Interviewer: The target is a ChsH2 C-terminal OB-fold domain-containing protein from Mycobacteriales: MKELGELSLGRSLLLQLDGQSPRLAASRCPSCGDVRIPQREVCCNHQVTCEPIQLSGLGTIYEAVHISLPPSGFDEPFWAGFIDLEEGPRFFAQIGCEPGEGNPEHGEVVEMFVEPIGSAESQILAPVFRRVGSHAAL

The starting binder is a nanobody, numbered sequentially along its chain: EVQLVESGGGLVQAGGSLGLSCSASGLTGRIMAMGWYRQAPGKQREFVARILLSGTTNYADTVKGRFTISRDNAKNTVYLQMNSLKPEDTAVYYCSSRDRYRNDYWGQGTLVTVSS

Predicted complex (target, then binder):
């Protein structure tokens, strides 16, 4: 069976430049470097316009939880948790695990991928964070 | 015990260049980010530059185009090349780092004086 369907990206959350993988959209204060998701137009501590930026997708696990009874729209149990993104924001997302990996733990380095999630009949593209050790690139 | 040690500060004429470095020791894991802040007399500490694990760099608008941050992950060392220096760049420059548990560490600072 071929993977079908048009890719669907959250406009307030993900941005995709031509020829690139989608990345998280954020804002950065040029005065203090504060980075926020969702994007802000003005820094909360400064009266300056924030810059729109795209995040790298690298971060560390702050806290993870196993969802043993999947909610409607999901076929199997999965891990999710808070990711401390390297640029500063704490972001909640699914944590992908390969067979044989141990449970996700605080401080493990992860990288974002945009992957189909959900049931086979209603998949959407969403951020999924995977441990760098499970991906040999890092 | 984590320690950050800055070096390279000193007196330089306006229009000149200076390179700072900062070595981190006593680490218990991967450094996720390293950066530089500065504090001029009577002013608040302000962001200068940051380099992340991905290699992504950010600069304050006041230094963009004149300063370049880089890092050597194998040596846990961050560098700040400062060109076209102005008297306004006079400050104590502080190195910072963030580990994988989001603990922040700071150096003691190195003084940069830019004379007119």
């Amino acid at each position: 069976m071929k993977e079908l369907g048009e890719l669907s990206l959250g406009r307030s959350l993900l941005l995709q430049l031509d020829g690139q993988s989608p990345r998280l959209a954020a804002s950065r204060c040029p005065s203090c470097g504060d980075v926020r998701i969702p994007q802000r137009e003005v820094c909360c501590n400064h009266q300056v316009t924030c810059e729109p930026i795209q995040l790298s997708g690298l971060g560390t696990i702050y806290e993870a939880v196993h969802i043993s009874l999947p909610p409607s729209g999901f076929d199997e149990p999965f891990w999710a948790g808070f990711i401390d993104l390297e640029e500063g924001p704490r972001f909640f997302a699914q944590i992908g695990c390969e067979p044989g990996e141990g449970n996700p733990e605080h401080g493990e380095v992860v990288e974002m991928f945009v992957e189909p999630i959900g049931s086979a009949e209603s998949q959407i593209l969403a951020p999924v964070f995977r441990r760098v050790g499970s991906h040999a690139a890092l | 015990e984590v320690q950050l040690v800055e070096s390279g500060g000193g007196l330089v004429q306006a229009g000149g260049s200076l390179g700072l470095s900062c070595s981190a020791s006593g680490l218990t894991g991967r450094i996720m980010a390293m950066g530089w802040y500065r504090q001029a007399p009577g002013k608040q500490r302000e962001f200068v530059a940051r380099i992340l694990l991905s290699g992504t760099t950010n600069y304050a608008d006041t230094v963009k185009g004149r300063f370049t941050i880089s890092r050597d992950n194998a040596k846990n060392t961050v560098y700040l090349q400062m060109n076209s220096l102005k008297p306004e760049d006079t400050a104590v420059y502080y190195c910072s780092s963030r580990d994988r548990y989001r603990n922040d560490y700071w150096g003691q600072g190195t003084l940069v004086t830019v004379s007119s």

How does it sit?

Designer: All structures and binding outcomes here come from computation, not measurement. CDR2 meets the target's acidic loop at Glu86 and Glu87, while CDR1 rests on target strand residue Thr60. CDR3 reaches the target's Thr60, Asp84, His106 and Gly107. Framework Lys64 lies near a like charge, target Arg28.

Interviewer: What do the binder mutations S54V and N58Y do in the first trial?

Designer: Ser54 hydrogen-bonds to target Glu86 through both backbone and side chain, and Asn58 grazes target Arg28. The variant comes out far behind in the prediction, with no reliable placement. Losing serine's hydroxyl may matter, but the mutations aren't separated.

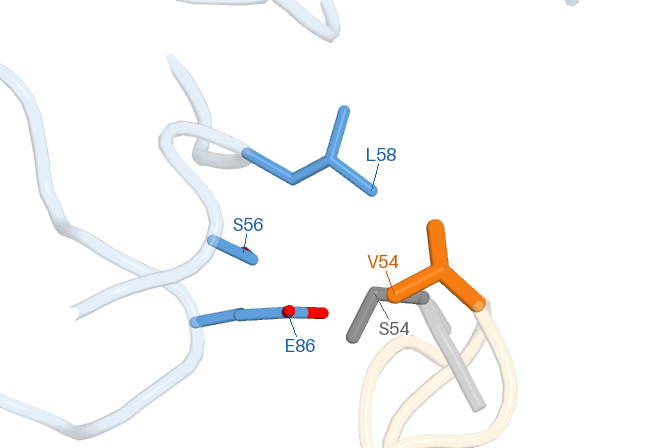
S54V overlaid on the earlier pose, with the old side chain gray, the new orange, and target Ser56, Leu58 and Glu86 blue. Here and below, any dashes link polar atoms that lie close in one sampled model; the discussion ignores those that don't recur across predictions.

Interviewer: What about L53R with R102Y?

Designer: Leu53 lies against target Leu58. Arg102 forms a salt bridge with target Asp84 and hydrogen-bonds to target Gly88's backbone, though near target Arg90. This pair falls far behind the start in the prediction, its pose uncertain. Both a nonpolar contact and a charge pair are probably disrupted.

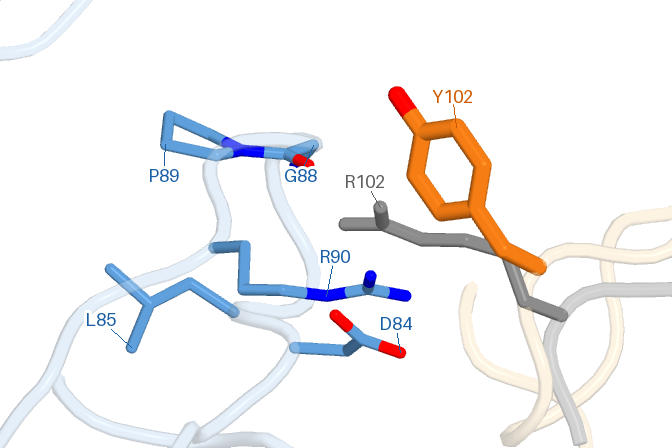
R102Y overlaid on the earlier pose, beside target Asp84, Gly88 and Arg90.

Interviewer: And N58T with Y101S?

Designer: Asn58 is peripheral, whereas Tyr101 rests on target His106 and Gly107. The prediction puts this far behind the start, without a settled pose. Serine is perhaps too small to replace the ring.

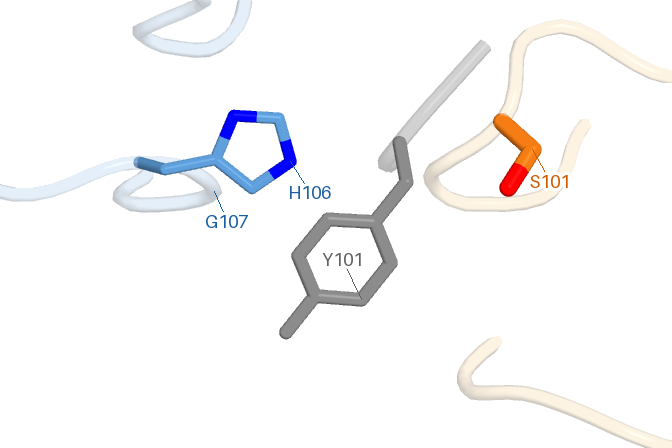
Y101S beside target His106 and Gly107.

Interviewer: How do L52R and Y101Q fare?

Designer: Leu52 leans on target Glu86 and Glu87, and Tyr101 on target His106 and Gly107. The variant lands far behind in the prediction and cannot be placed reliably. Nearby acids apparently don't guarantee that arginine fits, though losing the ring could also be responsible.

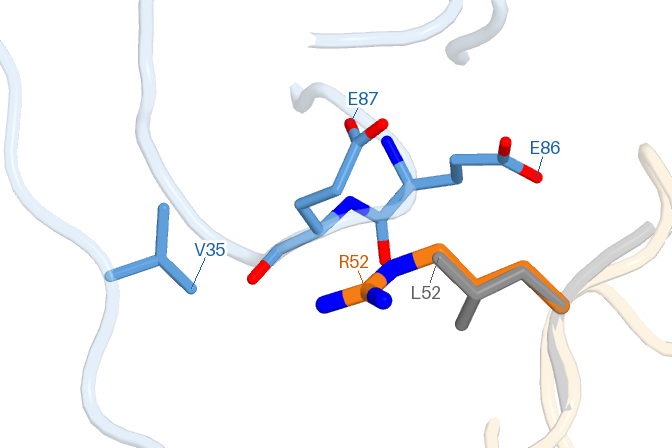
L52R overlaid on the earlier pose, near target Glu86 and Glu87.

Interviewer: What happens with R100L and Y101S?

Designer: Arg100 makes a backbone hydrogen bond to target Thr60 and, like Tyr101, touches target Gly107. This comes out far behind in the prediction, with no clear pose. The missing tyrosine is a recurring suspect, so leucine's effect is unknown.

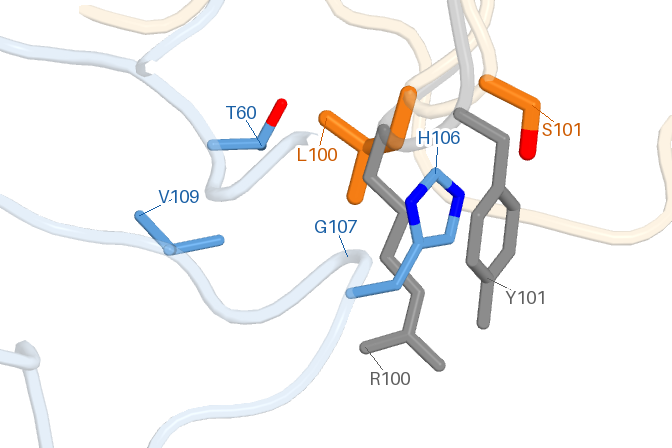
R100L and Y101S with target Thr60, His106 and Gly107.

Interviewer: And L52F with S54K?

Designer: Leu52 and Ser54 both engage target Glu86. In the prediction, the pair ends up far behind the start, lacking a dependable pose. Lysine may be too long to reproduce serine's hydrogen bond, and phenylalanine's part can't be separated here.

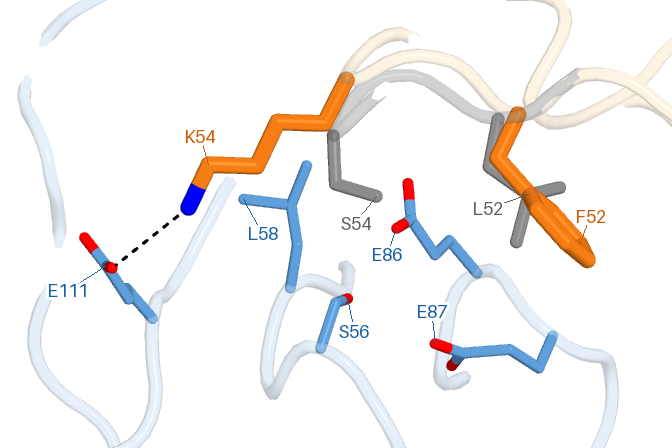
S54K and L52F with target Leu58, Glu86 and Glu87.

Interviewer: What about M32F and R102K?

Designer: Met32 touches target Thr60, and Arg102 pairs with target Asp84. The result is far behind in the prediction, its placement unresolved. Lysine keeps the charge, so arginine's hydrogen-bonding geometry may matter, or phenylalanine may crowd the strand.

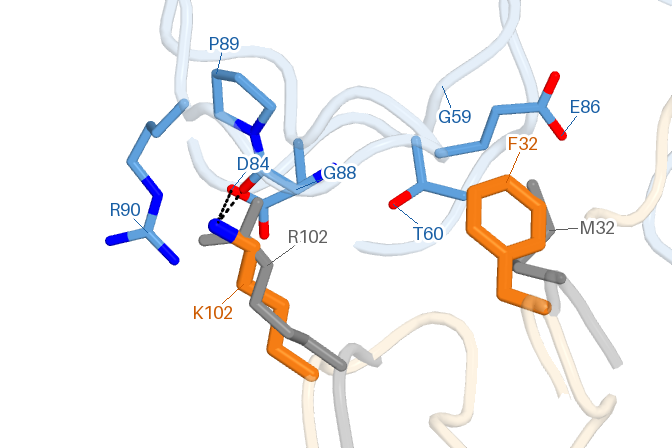
R102K and M32F with target Thr60, Asp84 and Arg90.

Interviewer: How does S54N with R102F do?

Designer: Ser54 bonds to target Glu86, and Arg102 to target Asp84. Replacing both leaves the design far behind in the prediction, without a trustworthy pose. Plausibly, two polar anchors are disturbed at once.

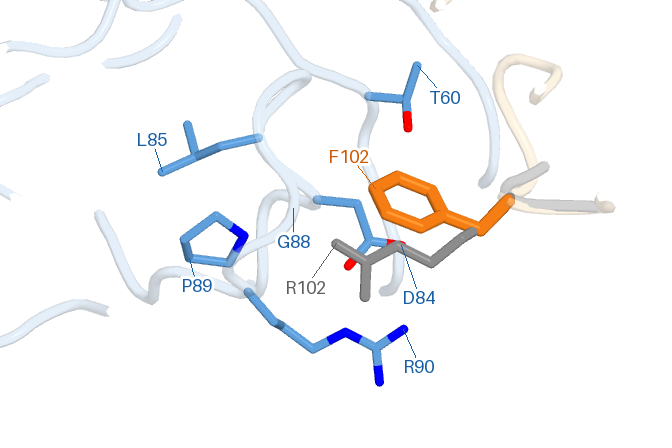
R102F overlaid on the earlier pose, near target Asp84 and Arg90.

Interviewer: And Y101Q with R102E?

Designer: Tyr101 covers target His106 and Gly107, next to Arg102's salt bridge. This trial comes out far behind in the prediction, with no convincing placement. Glutamate might suit target Arg90, but would probably repel target Asp84.

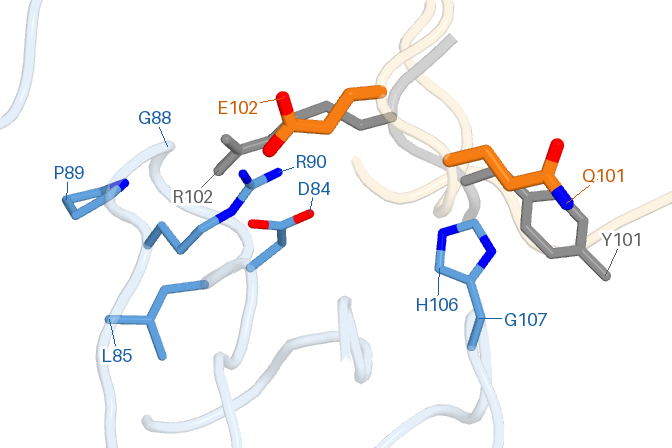
R102E and Y101Q overlaid on the earlier pose, with target Asp84, Arg90 and His106.

Interviewer: What do M32T and R102L give?

Designer: Met32 sits on target Thr60, and Arg102 on target Asp84. The prediction leaves this variant far behind and its pose in doubt. Leucine cannot form a salt bridge, and threonine may lack methionine's reach.

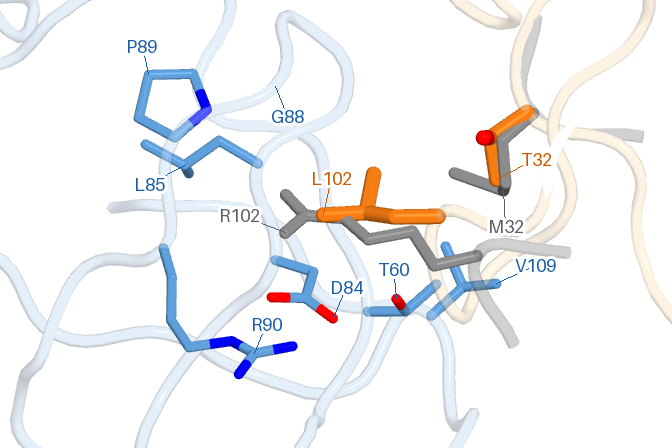
R102L and M32T overlaid on the earlier pose, with target Thr60 and Asp84.

Interviewer: How about L53R and S54Q?

Designer: Leu53 contacts target Leu58, and both old residues make backbone hydrogen bonds to target Glu86. The pair finishes far behind in the prediction, without a firm pose. Longer polar side chains may push that backbone out of position.

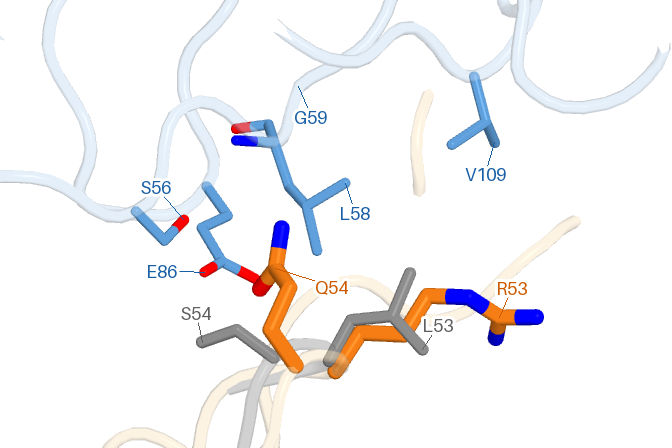
S54Q and L53R overlaid on the earlier pose, with target Leu58 and Glu86.

Interviewer: And S54R with Y59L?

Designer: Ser54 holds target Glu86, while Tyr59 has no consistent target contact. This comes out far behind in the prediction, with placement uncertain. Size and bonding geometry may count for more than complementary charge at position 54.

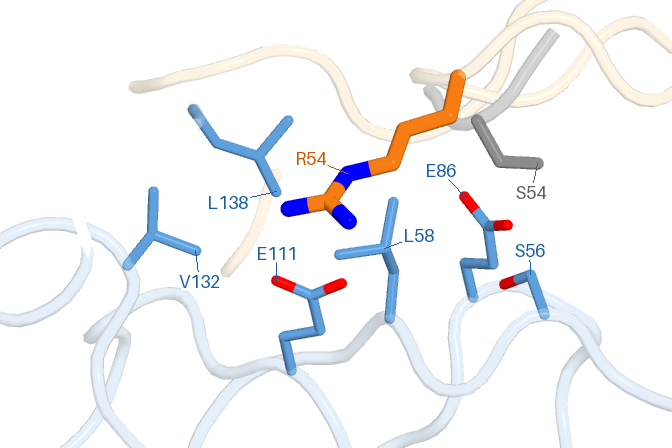
S54R overlaid on the earlier pose, near target Ser56, Leu58 and Glu86.

Interviewer: What about L52A and Y59T?

Designer: Leu52 lies along target Glu86 and Glu87, and Tyr59 has no regular partner there. The design drops far behind in the prediction, with no dependable placement. Alanine may leave a gap, or Tyr59 may support the nanobody's own structure.

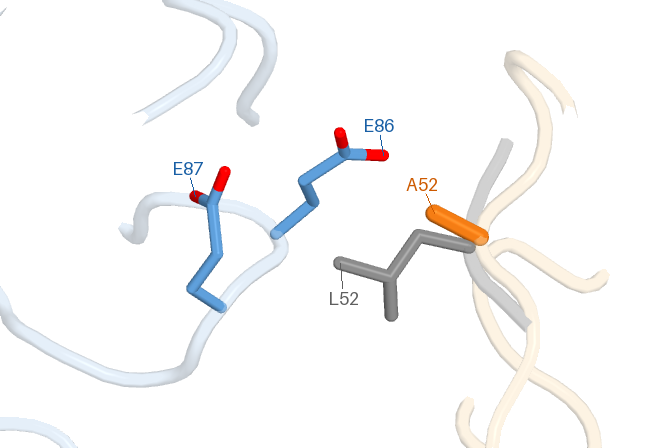
L52A overlaid on the earlier pose, beside target Glu86 and Glu87.

Interviewer: What comes of L52G with R102I?

Designer: Leu52 touches the target's acidic loop, and Arg102 pairs with target Asp84. In the prediction this is far behind, and no clear pose emerges. Removing a packing side chain and a charge together probably weakens both patches.

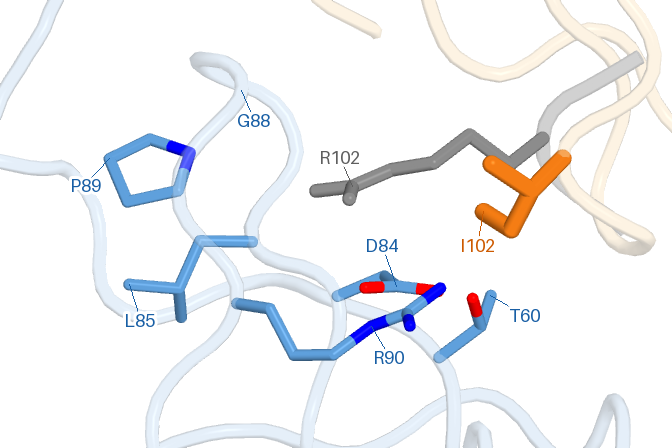
R102I with target Asp84, Gly88 and Arg90.

Interviewer: And L52M with Y101Q?

Designer: Leu52 meets target Glu86 and Glu87, and Tyr101 meets target His106 and Gly107. The variant comes out far behind in the prediction, its pose unsettled, so the start remains the best design so far. Methionine is a mild substitution, which casts suspicion on losing tyrosine.

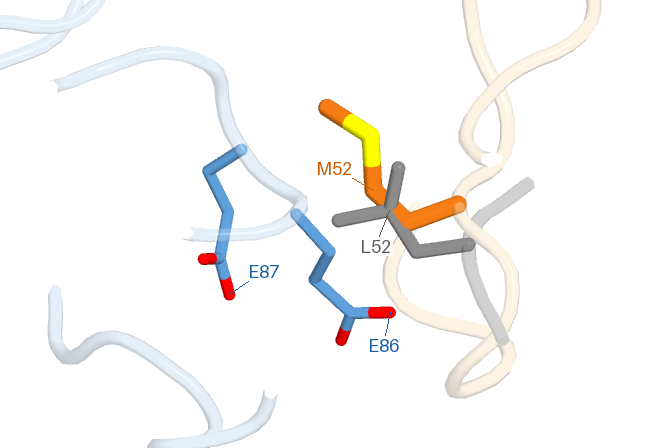
L52M beside target Glu86 and Glu87.

Interviewer: How do I31L and L52F fare?

Designer: Ile31 has no consistent target contact, and Leu52 rests on target Glu86 and Glu87. This comes out ahead in the prediction, and both mutations carry forward. Phe52 lies against the same glutamates, while Leu31 still makes no lasting contact. Elsewhere, Asn58 gains a hydrogen bond to target Arg28, and Arg102 settles against target Gly88.

The ring may cover the glutamates' carbon atoms more fully, though Leu31 could help indirectly. This also suggests that S54K was the burden when paired with L52F earlier.

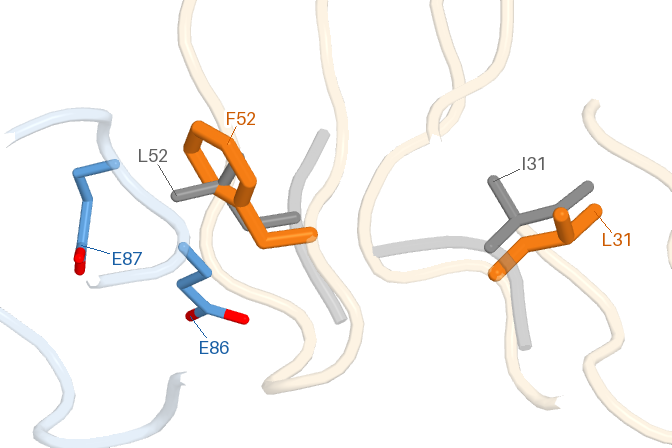
L52F and I31L with target Glu86 and Glu87.

Interviewer: What do N58E and R100Q do on that background?

Designer: Asn58 now touches and hydrogen-bonds to target Arg28, and Arg100 has its backbone bond to target Thr60. The pair comes out ahead of the best design so far in the prediction, and both are kept. Gln100 hydrogen-bonds to target Gly107's backbone and rests against target Val109. Glu58 only brushes target Arg28, with no salt bridge despite the opposite charges. Meanwhile, Tyr101 loses target His106, and Arg102 loses hydrogen bonds to the target backbone at Leu85 and Gly88.

Glutamine's amide may suit this strand, but with two mutations and several losses, the contacts don't fully explain the gain.

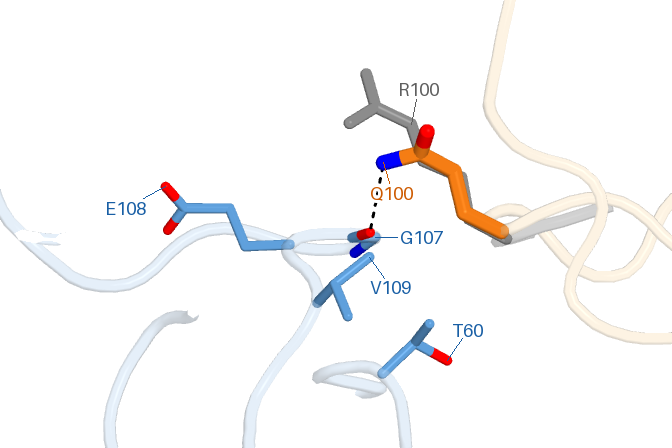
R100Q with target Thr60, Gly107 and Val109.

Interviewer: Which design is best overall?

Designer: The one carrying I31L, L52F, N58E and R100Q. It comes out far ahead of the start in the prediction, with moderate confidence in its modelled interface.

Its sequence is: EVQLVESGGGLVQAGGSLGLSCSASGLTGRLMAMGWYRQAPGKQREFVARIFLSGTTEYADTVKGRFTISRDNAKNTVYLQMNSLKPEDTAVYYCSSRDQYRNDYWGQGTLVTVSS

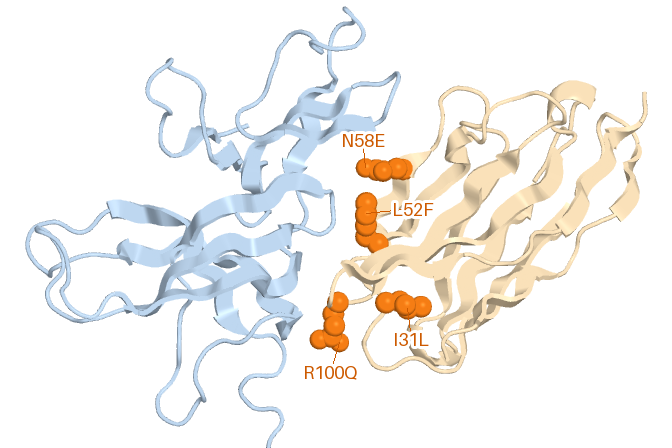
The whole final complex, with the target pale blue, the binder pale orange and the changed side chains as orange spheres.

Interviewer: What does this target want from a binder?

Designer: The predictions favor a CDR2 fitted closely around target Glu86: an aromatic ring at 52, nonpolar Leu53 against target Leu58, and small, hydrogen-bonding Ser54. In CDR3, they favor Gln100's amide and Tyr101's ring at target Gly107, with Arg102 paired to target Asp84. Met32 adds flexible packing against target Thr60 and Val109.

They argue against enlarging Ser54, shrinking position 52, putting arginine at 52 or 53, or replacing Tyr101 or Arg102, even with lysine for the latter. Every trial changes two residues, so each single-position preference remains an inference.